An arginine in a loop gives this site its character: it holds a full positive charge close to a surface built largely of histidines, aromatic side chains and an isoleucine. The target is a Peptidase C39 domain-containing protein from Candidatus Pacearchaeota, and the binder is a 74-residue minibinder. The complexes and the outcomes below all come from computation, not from the bench; they are what a structure prediction model expects, and real binding may differ.

Target sequence: MVLEVPYHRQDKTYTCGPASLKMVLEFFGKILKEKTLARHLGTTKEGTRHTELINFARRKGFYCYVHEGASLHQLKHFIDMGLPAIVNYTEPSEDEGHYSVVVGHRKGGIIMHDPWNGEKFVIKEKDFQQRWHDHHRTFNCRGWILVLSKKRFSIGREFNPIKR

Starting binder sequence: MTEEELKELVAKEVKSAKTELEKNDYLFFFQMFLKKKGIDLEEVLANRELAEKSIKEFVKKLKEKGGKPYEVLK

Backbone model:
Amino acid sequence: MVLEVPYHRQDKTYTCGPASLKMVLEFFGKILKEKTLARHLGTTKEGTRHTELINFARRKGFYCYVHEGASLHQLKHFIDMGLPAIVNYTEPSEDEGHYSVVVGHRKGGIIMHDPWNGEKFVIKEKDFQQRWHDHHRTFNCRGWILVLSKKRFSIGREFNPIKR
Amino acid sequence: MTEEELKELVAKEVKSAKTELEKNDYLFFFQMFLKKKGIDLEEVLANRELAEKSIKEFVKKLKEKGGKPYEVLK
């Protein structure tokens, strides 16, 4: 199963965060340019911070499920619910810390709209699980996931929309 | 109680959850189990007796599914 998420290739080498958020927002019917998102997210050549992605989505009226230490089973569960997921992983082309959108899964594979590696980019589950981390000067994470919803998740680790 | 406290309580009843990843996995699917049952997570966090009862029901289903939390919802 593959969710119908509009694909967007990142404009710059460091804009994978804005590009990933753009795709997910468009899935929910909210169209914003990557450049506009990069500005609001405070994106620099160092990338985009987790907190900026979360808070922007909340200001746009979304419930956000956020977790560090997520499992493949949790990721697949969100996809099966019809919700695309933003992940922070080390991508295989340049071995760089990266944001991407998981849009589907199949036997042994994860299907992404990856802002750098392409539309419906397939990575083996074992490879994704090994790569589901990001090491940076200011943070180190494994199993990071962000899922947006118009409805309350009614489970822990969610953030409510920011009213106004 | 806090979500962290609930995580540890679920892990205690499951008995086989050793790593933080395993504990997080059991907590996630326990919370989905509550949602499927129409049990409010906030009520569970505020009521230890309800939490313990709900966890025992979850563990019973978990055992029926061979200890695989992602199968409990099926």

The arginine is target R157. Beside it in the same loop lie F153, S154, I155 and G156; strand residues Y65 and H67 and helix residues H73, Q74, H77 and F78 make up much of the rest. In the starting design, binder helix 1 reached R157 through E3, while helix 2 laid F28, F29 and M32 across the histidine and aromatic surface. Y70, in a binder loop, covered H73. Every round made its changes on the incumbent, the best design so far.

The first round tried E3P/F28R. E3 had formed a salt bridge with R157, hydrogen-bonded to its backbone and packed against G156; F28 had packed against Y65, Q74, H77, F78 and I155. The pair was predicted to be severely damaging, and the incumbent stayed. The model no longer placed the binder with confidence, so there were no new contacts to read. Arginine probably suited position 28 poorly because it brought charge to a largely aromatic surface.

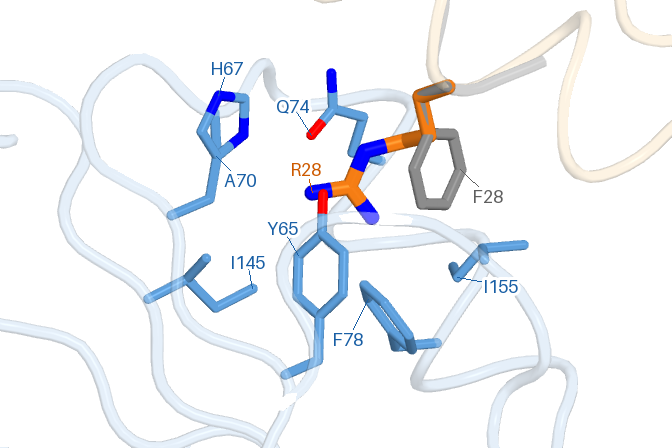
F28R laid onto the earlier design's pose, near target Y65, Q74, F78 and I155, with the old side chain gray, the new one orange and the target blue. Dashes in these pictures mark polar contacts in a single prediction; the text follows the consensus of the predictions, so the two can differ.

Round two moved along helix 2 with D25S/M32K. D25 had hydrogen-bonded to target S71, and M32 had packed against H77 and I155. Binding was predicted to be strongly impaired, so the incumbent was kept. The modelled interface lost its definition. A likely factor was the lysine, whose charge replaced a nonpolar side chain against I155.

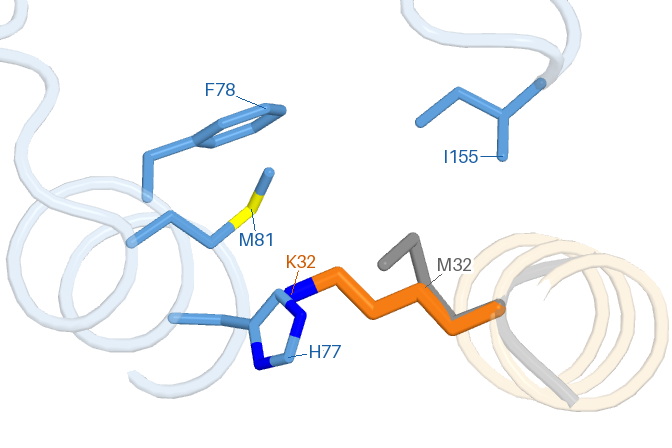
M32K laid onto the earlier design's pose, with target H77, F78, M81 and I155.

Next came F29K/Y70R, two changes around one target residue: F29 and Y70 had both packed against H73. The double change was predicted to bind far more weakly and was dropped. No dependable placement emerged. Both changes swapped an aromatic ring for a positively charged chain, which plausibly cost the packing on H73.

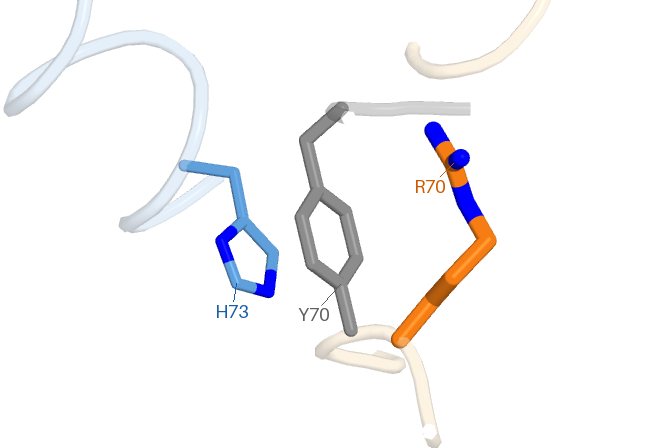
Y70R laid onto the earlier design's pose, with target H73.

Round four tested N24H/M32S. N24 had packed against H67 and hydrogen-bonded to R157, while M32 covered H77 and I155. The prediction was again of severe damage, and the incumbent held. With the binder's position uncertain, the contacts could not separate the two changes; serine's small polar side chain probably left much of methionine's nonpolar contact unfilled.

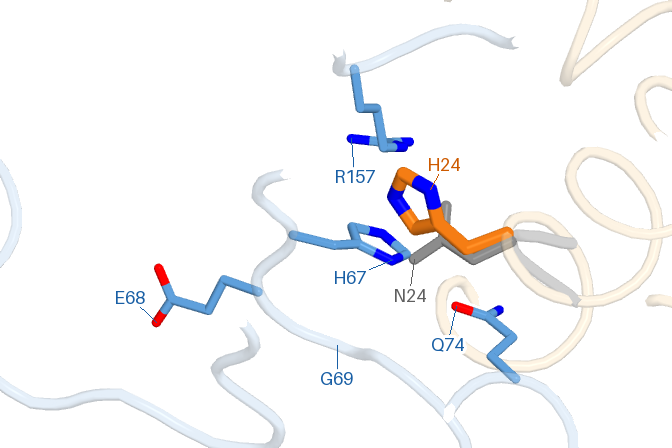
N24H laid onto the earlier design's pose, with target H67, G69, Q74 and R157.

Three changes came together in F28H/K35D/Y70Q. F28 had its broad contact with Y65, Q74, H77, F78 and I155; K35 had hydrogen-bonded to the backbone of F153; Y70 had packed against H73. The trio was predicted to impair binding badly and was not carried forward. Its pose was unresolved. Histidine keeps a ring at 28, but a smaller and more polar one, which may fit this surface less well.

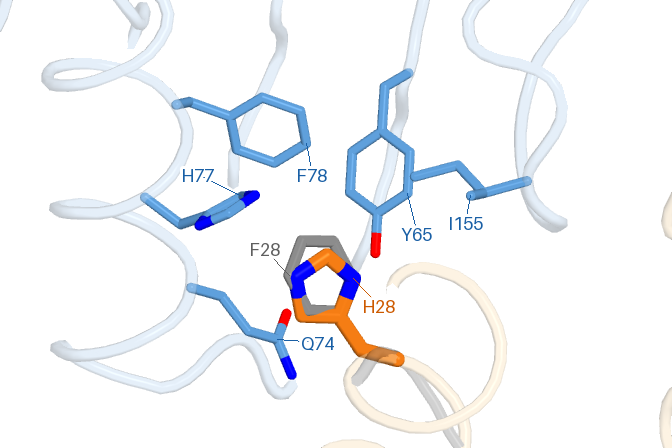
F28H laid onto the earlier design's pose, with target Y65, Q74, H77, F78 and I155.

E3L/D25I put nonpolar side chains at two acidic positions, one bonded to R157 and the other to S71. It was predicted to be highly damaging, leaving the incumbent in place. The model gave no reliable new contacts. Isoleucine cannot hydrogen-bond to S71 through its side chain, a probable part of the loss.

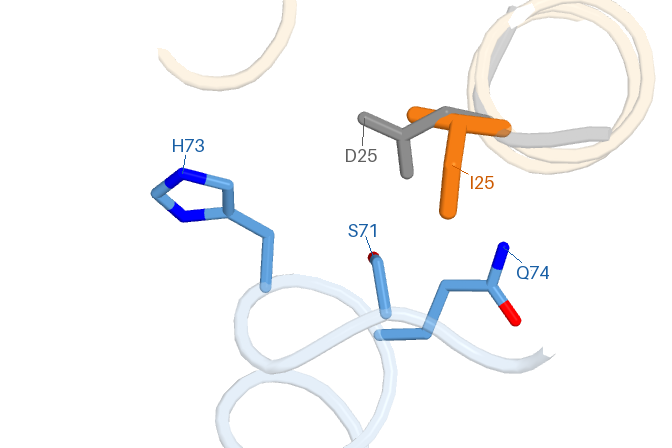
D25I laid onto the earlier design's pose, with target S71, H73 and Q74.

Round seven paired F28S with Q31Y. F28 still had its five-residue contact, and Q31 had packed against I155. Predicted binding was far weaker, and the change was rejected. The arrangement of the complex was again in doubt. Serine is much smaller than phenylalanine and probably left that surface poorly covered; what tyrosine did at 31 could not be isolated.

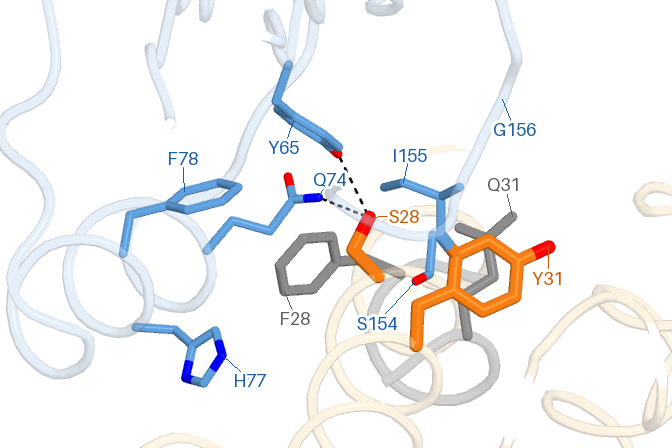
F28S and Q31Y, with target Y65, H77, F78, I155 and G156.

Round eight was E3Y/D25E, at the two positions that had bonded to R157 and S71. This pair was predicted to be greatly advantageous and became the incumbent. Y3 packed against G156 and R157 without E3's salt bridge, while E25 kept the hydrogen bond to S71 and also packed against it. Elsewhere, E4 gained a salt bridge with R157, and N24 a hydrogen bond to H67. The neighboring acid may have made up for the charge lost at position 3.

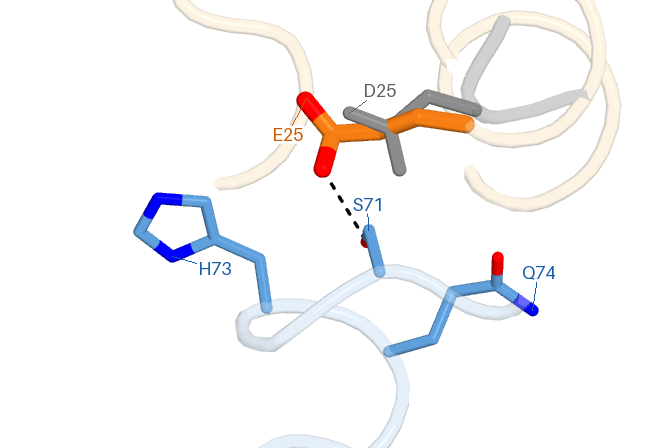
D25E, with target S71, H73 and Q74.

From that new incumbent, F28M/K35L was tried. F28 had kept its place over Y65, Q74, H77, F78 and I155, and K35 its hydrogen bond to the backbone of F153. The prediction was of severe damage, so neither change was retained. No trustworthy interface formed. Leucine has no polar side-chain group to replace lysine's hydrogen bond, which likely contributed.

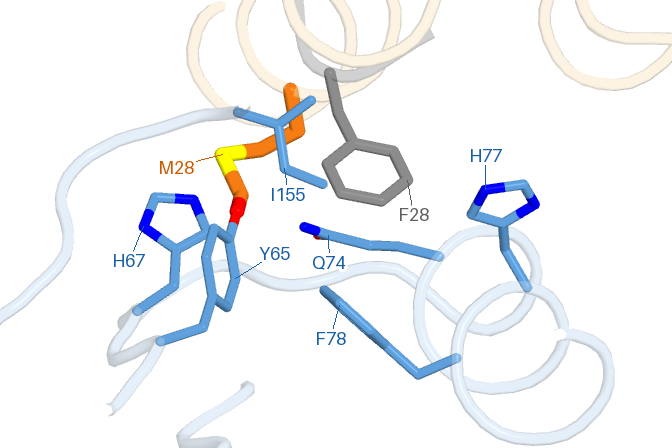
F28M, with target Y65, Q74, H77, F78 and I155.

L21E/N24D added two acids to helix 2. L21 had packed against G69, and N24 had packed against and hydrogen-bonded to H67. Together they were predicted to improve binding, a plain gain, and were carried forward. E21 still packed against G69; D24 stayed on H67 and formed a salt bridge with R157. That pairing of opposite charges is a reasonable explanation, though the two changes were not tested apart.

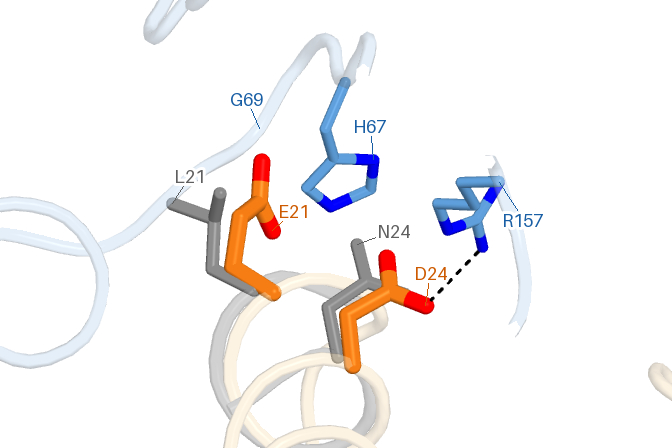
N24D and L21E, with target H67, G69 and R157.

Round eleven combined E25D/L27Q/Q31W. E25 had hydrogen-bonded to and packed against S71, L27 had no steady contact, and Q31 had packed against I155 and hydrogen-bonded to the backbone of G156. The set was predicted to bind more tightly, again a plain gain, and became the incumbent. D25 hydrogen-bonded to S71 and Q74, Q27 only grazed R157, and W31 packed against I155, G156 and R157. D24 gained a hydrogen bond to Q74, while Y3 and E4 lost their contacts with R157. Tryptophan's larger aromatic surface probably helped to offset those losses.

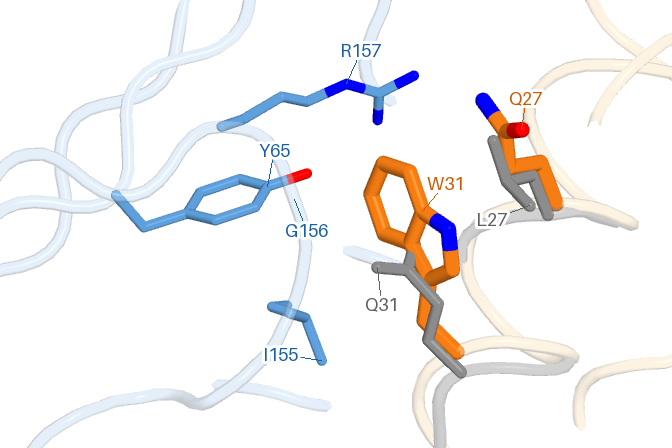
Q31W and L27Q, with target Y65, I155, G156 and R157.

M32S/Y70L was next, at positions that had packed against H77 and I155, and against H73. It was predicted to be strongly damaging, and the incumbent remained. The model could not settle on an interface. Leucine keeps nonpolar character at 70 but lacks tyrosine's ring, a possible reason it served H73 less well.

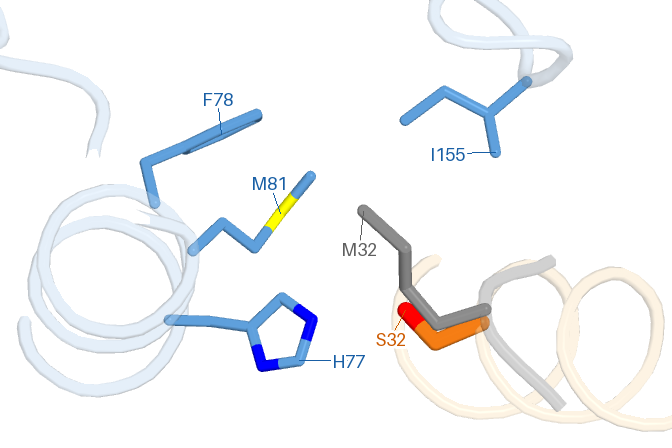
M32S laid onto the earlier design's pose, with target H77, F78, M81 and I155.

Round thirteen changed E21S/W31Y/L41N. E21 no longer had a steady contact; W31 packed against I155, G156 and R157; L41, on helix 3, packed against I155. Binding was predicted to be greatly impaired, so the incumbent stood. Here the interface could still be read: S21 touched nothing steadily, Y31 kept only I155, and N41 made marginal contact with S154, I155 and G156. The smaller ring at 31 and the polar side chain at 41 may together have weakened cover over this loop.

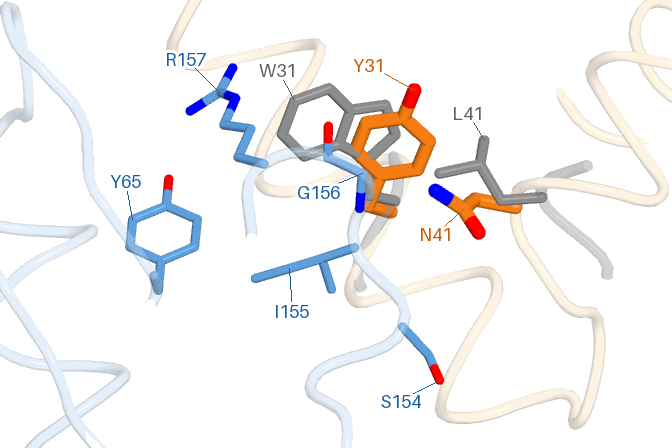
W31Y and L41N, with target S154, I155, G156 and R157.

F28Q/F29M altered neighboring aromatics. F28 now packed against Y65, Q74, H77 and F78, and F29 against H73, Q74 and H77. The pair was predicted to bind far more weakly and was discarded. No firm contacts replaced the old ones. Losing two rings from a surface rich in histidines and aromatics is the likely common thread.

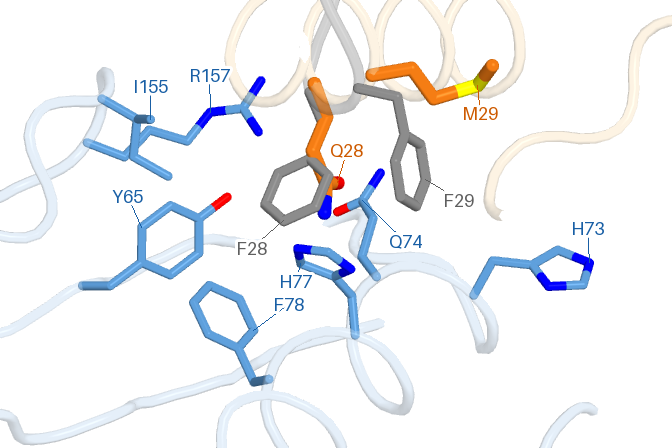
F28Q and F29M laid onto the earlier design's pose, with target Y65, H73, Q74, H77 and F78.

D24Q/F28L touched both the charged and the aromatic parts of the site. D24 had packed against H67, hydrogen-bonded to H67 and Q74, and formed a salt bridge with R157; F28 had its four-residue packing. The result was predicted to be severely damaging, with the incumbent unchanged. The binder's placement was unclear. Glutamine is uncharged and cannot supply the salt bridge to R157, one probable cost.

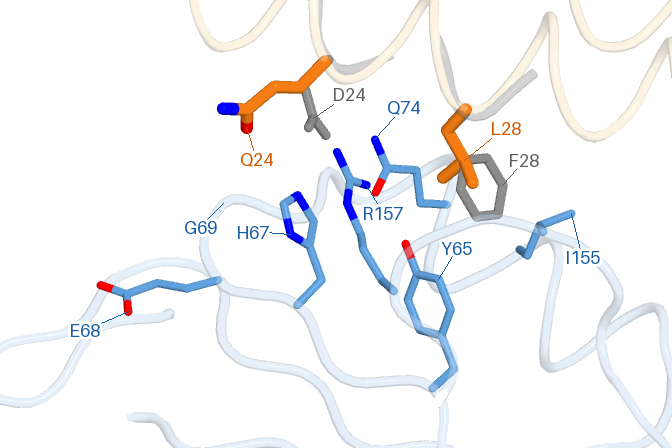
F28L and D24Q laid onto the earlier design's pose, with target Y65, H67, Q74 and R157.

In Y3H/F28T, the first residue had packed against G156 and the second against Y65, Q74, H77 and F78. The prediction was a large loss of binding, and the incumbent was retained. The contacts were too uncertain to assign blame. Threonine is smaller than phenylalanine and has no ring, so it probably covered less of the surface.

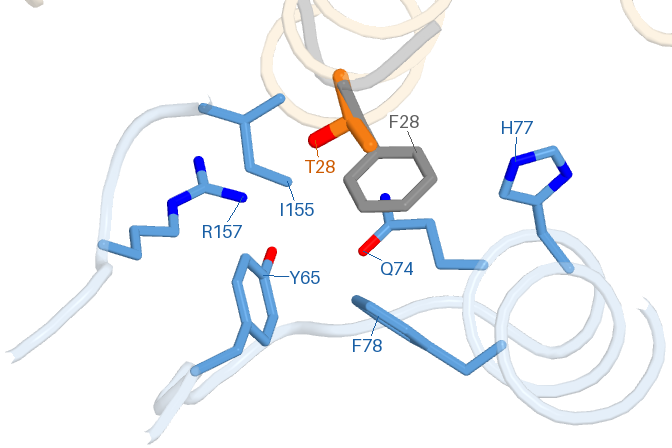
F28T laid onto the earlier design's pose, with target Y65, Q74, H77 and F78.

Y3R/E21D/F28L returned to the G156 contact and the aromatic patch, along with E21, which had no steady contact. The combination was predicted to be highly damaging and went no further. Its interface was not resolved. Arginine at 3 would place positive charge near R157, a plausible source of repulsion.

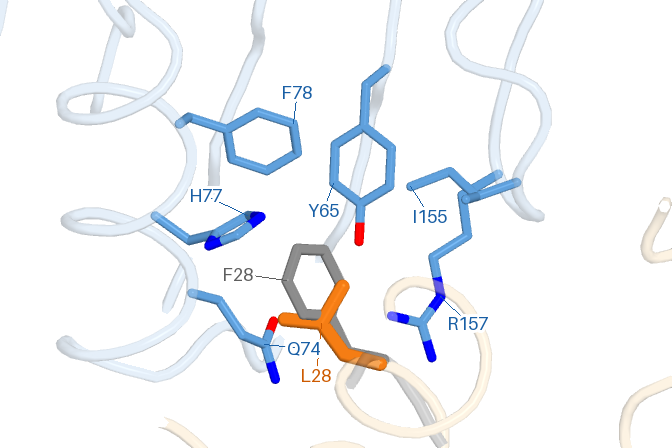
F28L laid onto the earlier design's pose, with target Y65, Q74, H77 and F78.

Round eighteen tried W31Q/M32S. W31 had packed against I155, G156 and R157, and M32 against H77 and I155. Binding was predicted to be severely impaired, and the incumbent was kept. The modelled complex lost a clear arrangement. Both replacements were more polar and less bulky, which probably reduced the cover over I155.

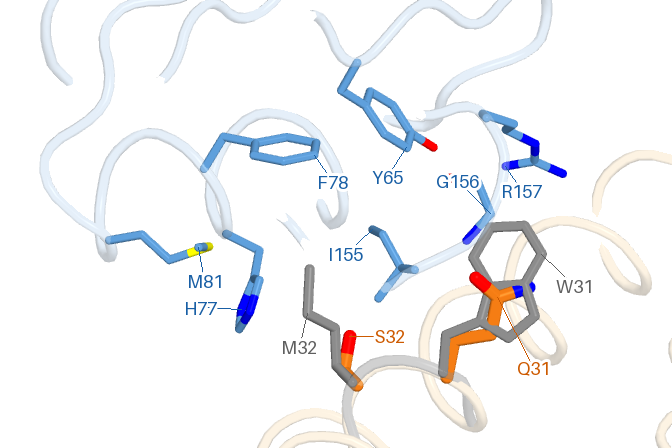
W31Q and M32S laid onto the earlier design's pose, with target H77, I155, G156 and R157.

The best design was therefore the one from round eleven. Relative to the start it carried E3Y/L21E/N24D/L27Q/Q31W, with D25 back to its original identity, and it was predicted to bind far more tightly than the starting design.

Final binder sequence: MTYEELKELVAKEVKSAKTEEEKDDYQFFFWMFLKKKGIDLEEVLANRELAEKSIKEFVKKLKEKGGKPYEVLK

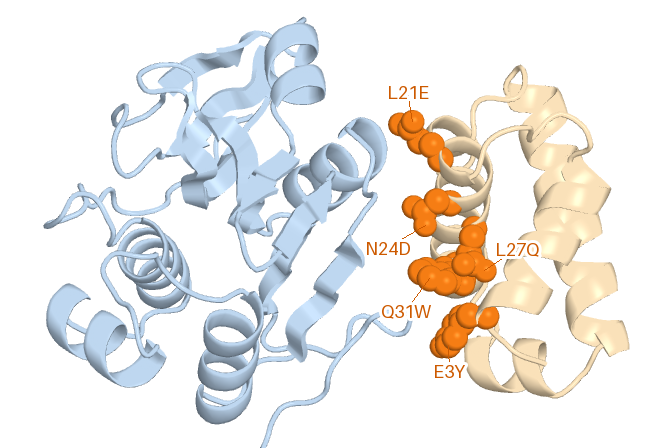
The whole final complex, with the target pale blue, the binder pale orange and the side chains that differ from the start as orange spheres.

What this target wants, as far as the predictions favor anything, is an aromatic core with acids beside it. Position 28 gave the most consistent signal: arginine, histidine, serine, methionine, glutamine, leucine and threonine all appeared in failed rounds, so phenylalanine is the choice to keep over Y65, Q74, H77 and F78. Every one of those rounds carried another change, however, so the cost of losing F28 alone is unknown. F29 and Y70 also favor staying aromatic around H73, with the same caution.

Near R157, aspartate at 24 is favored for its salt bridge and its polar contacts with H67 and Q74; histidine and glutamine there came only in failed combinations. At 25, both aspartate and glutamate held S71 in improved designs, whereas serine and isoleucine appeared in failures. Tyrosine is favored at 3, while proline, leucine, histidine and arginine did not succeed in their combinations.

Around I155, the predictions favor tryptophan at 31, methionine at 32 and leucine at 41: broad or nonpolar side chains. Lysine or serine at 32 is best avoided, as is asparagine at 41, though none was tested alone. Lysine at 35 is worth keeping for its hydrogen bond to the backbone of F153. Positions 21 and 27 made little steady contact in the final design, so their part in the gains remains open. Testing the favored changes singly would show which of them matter.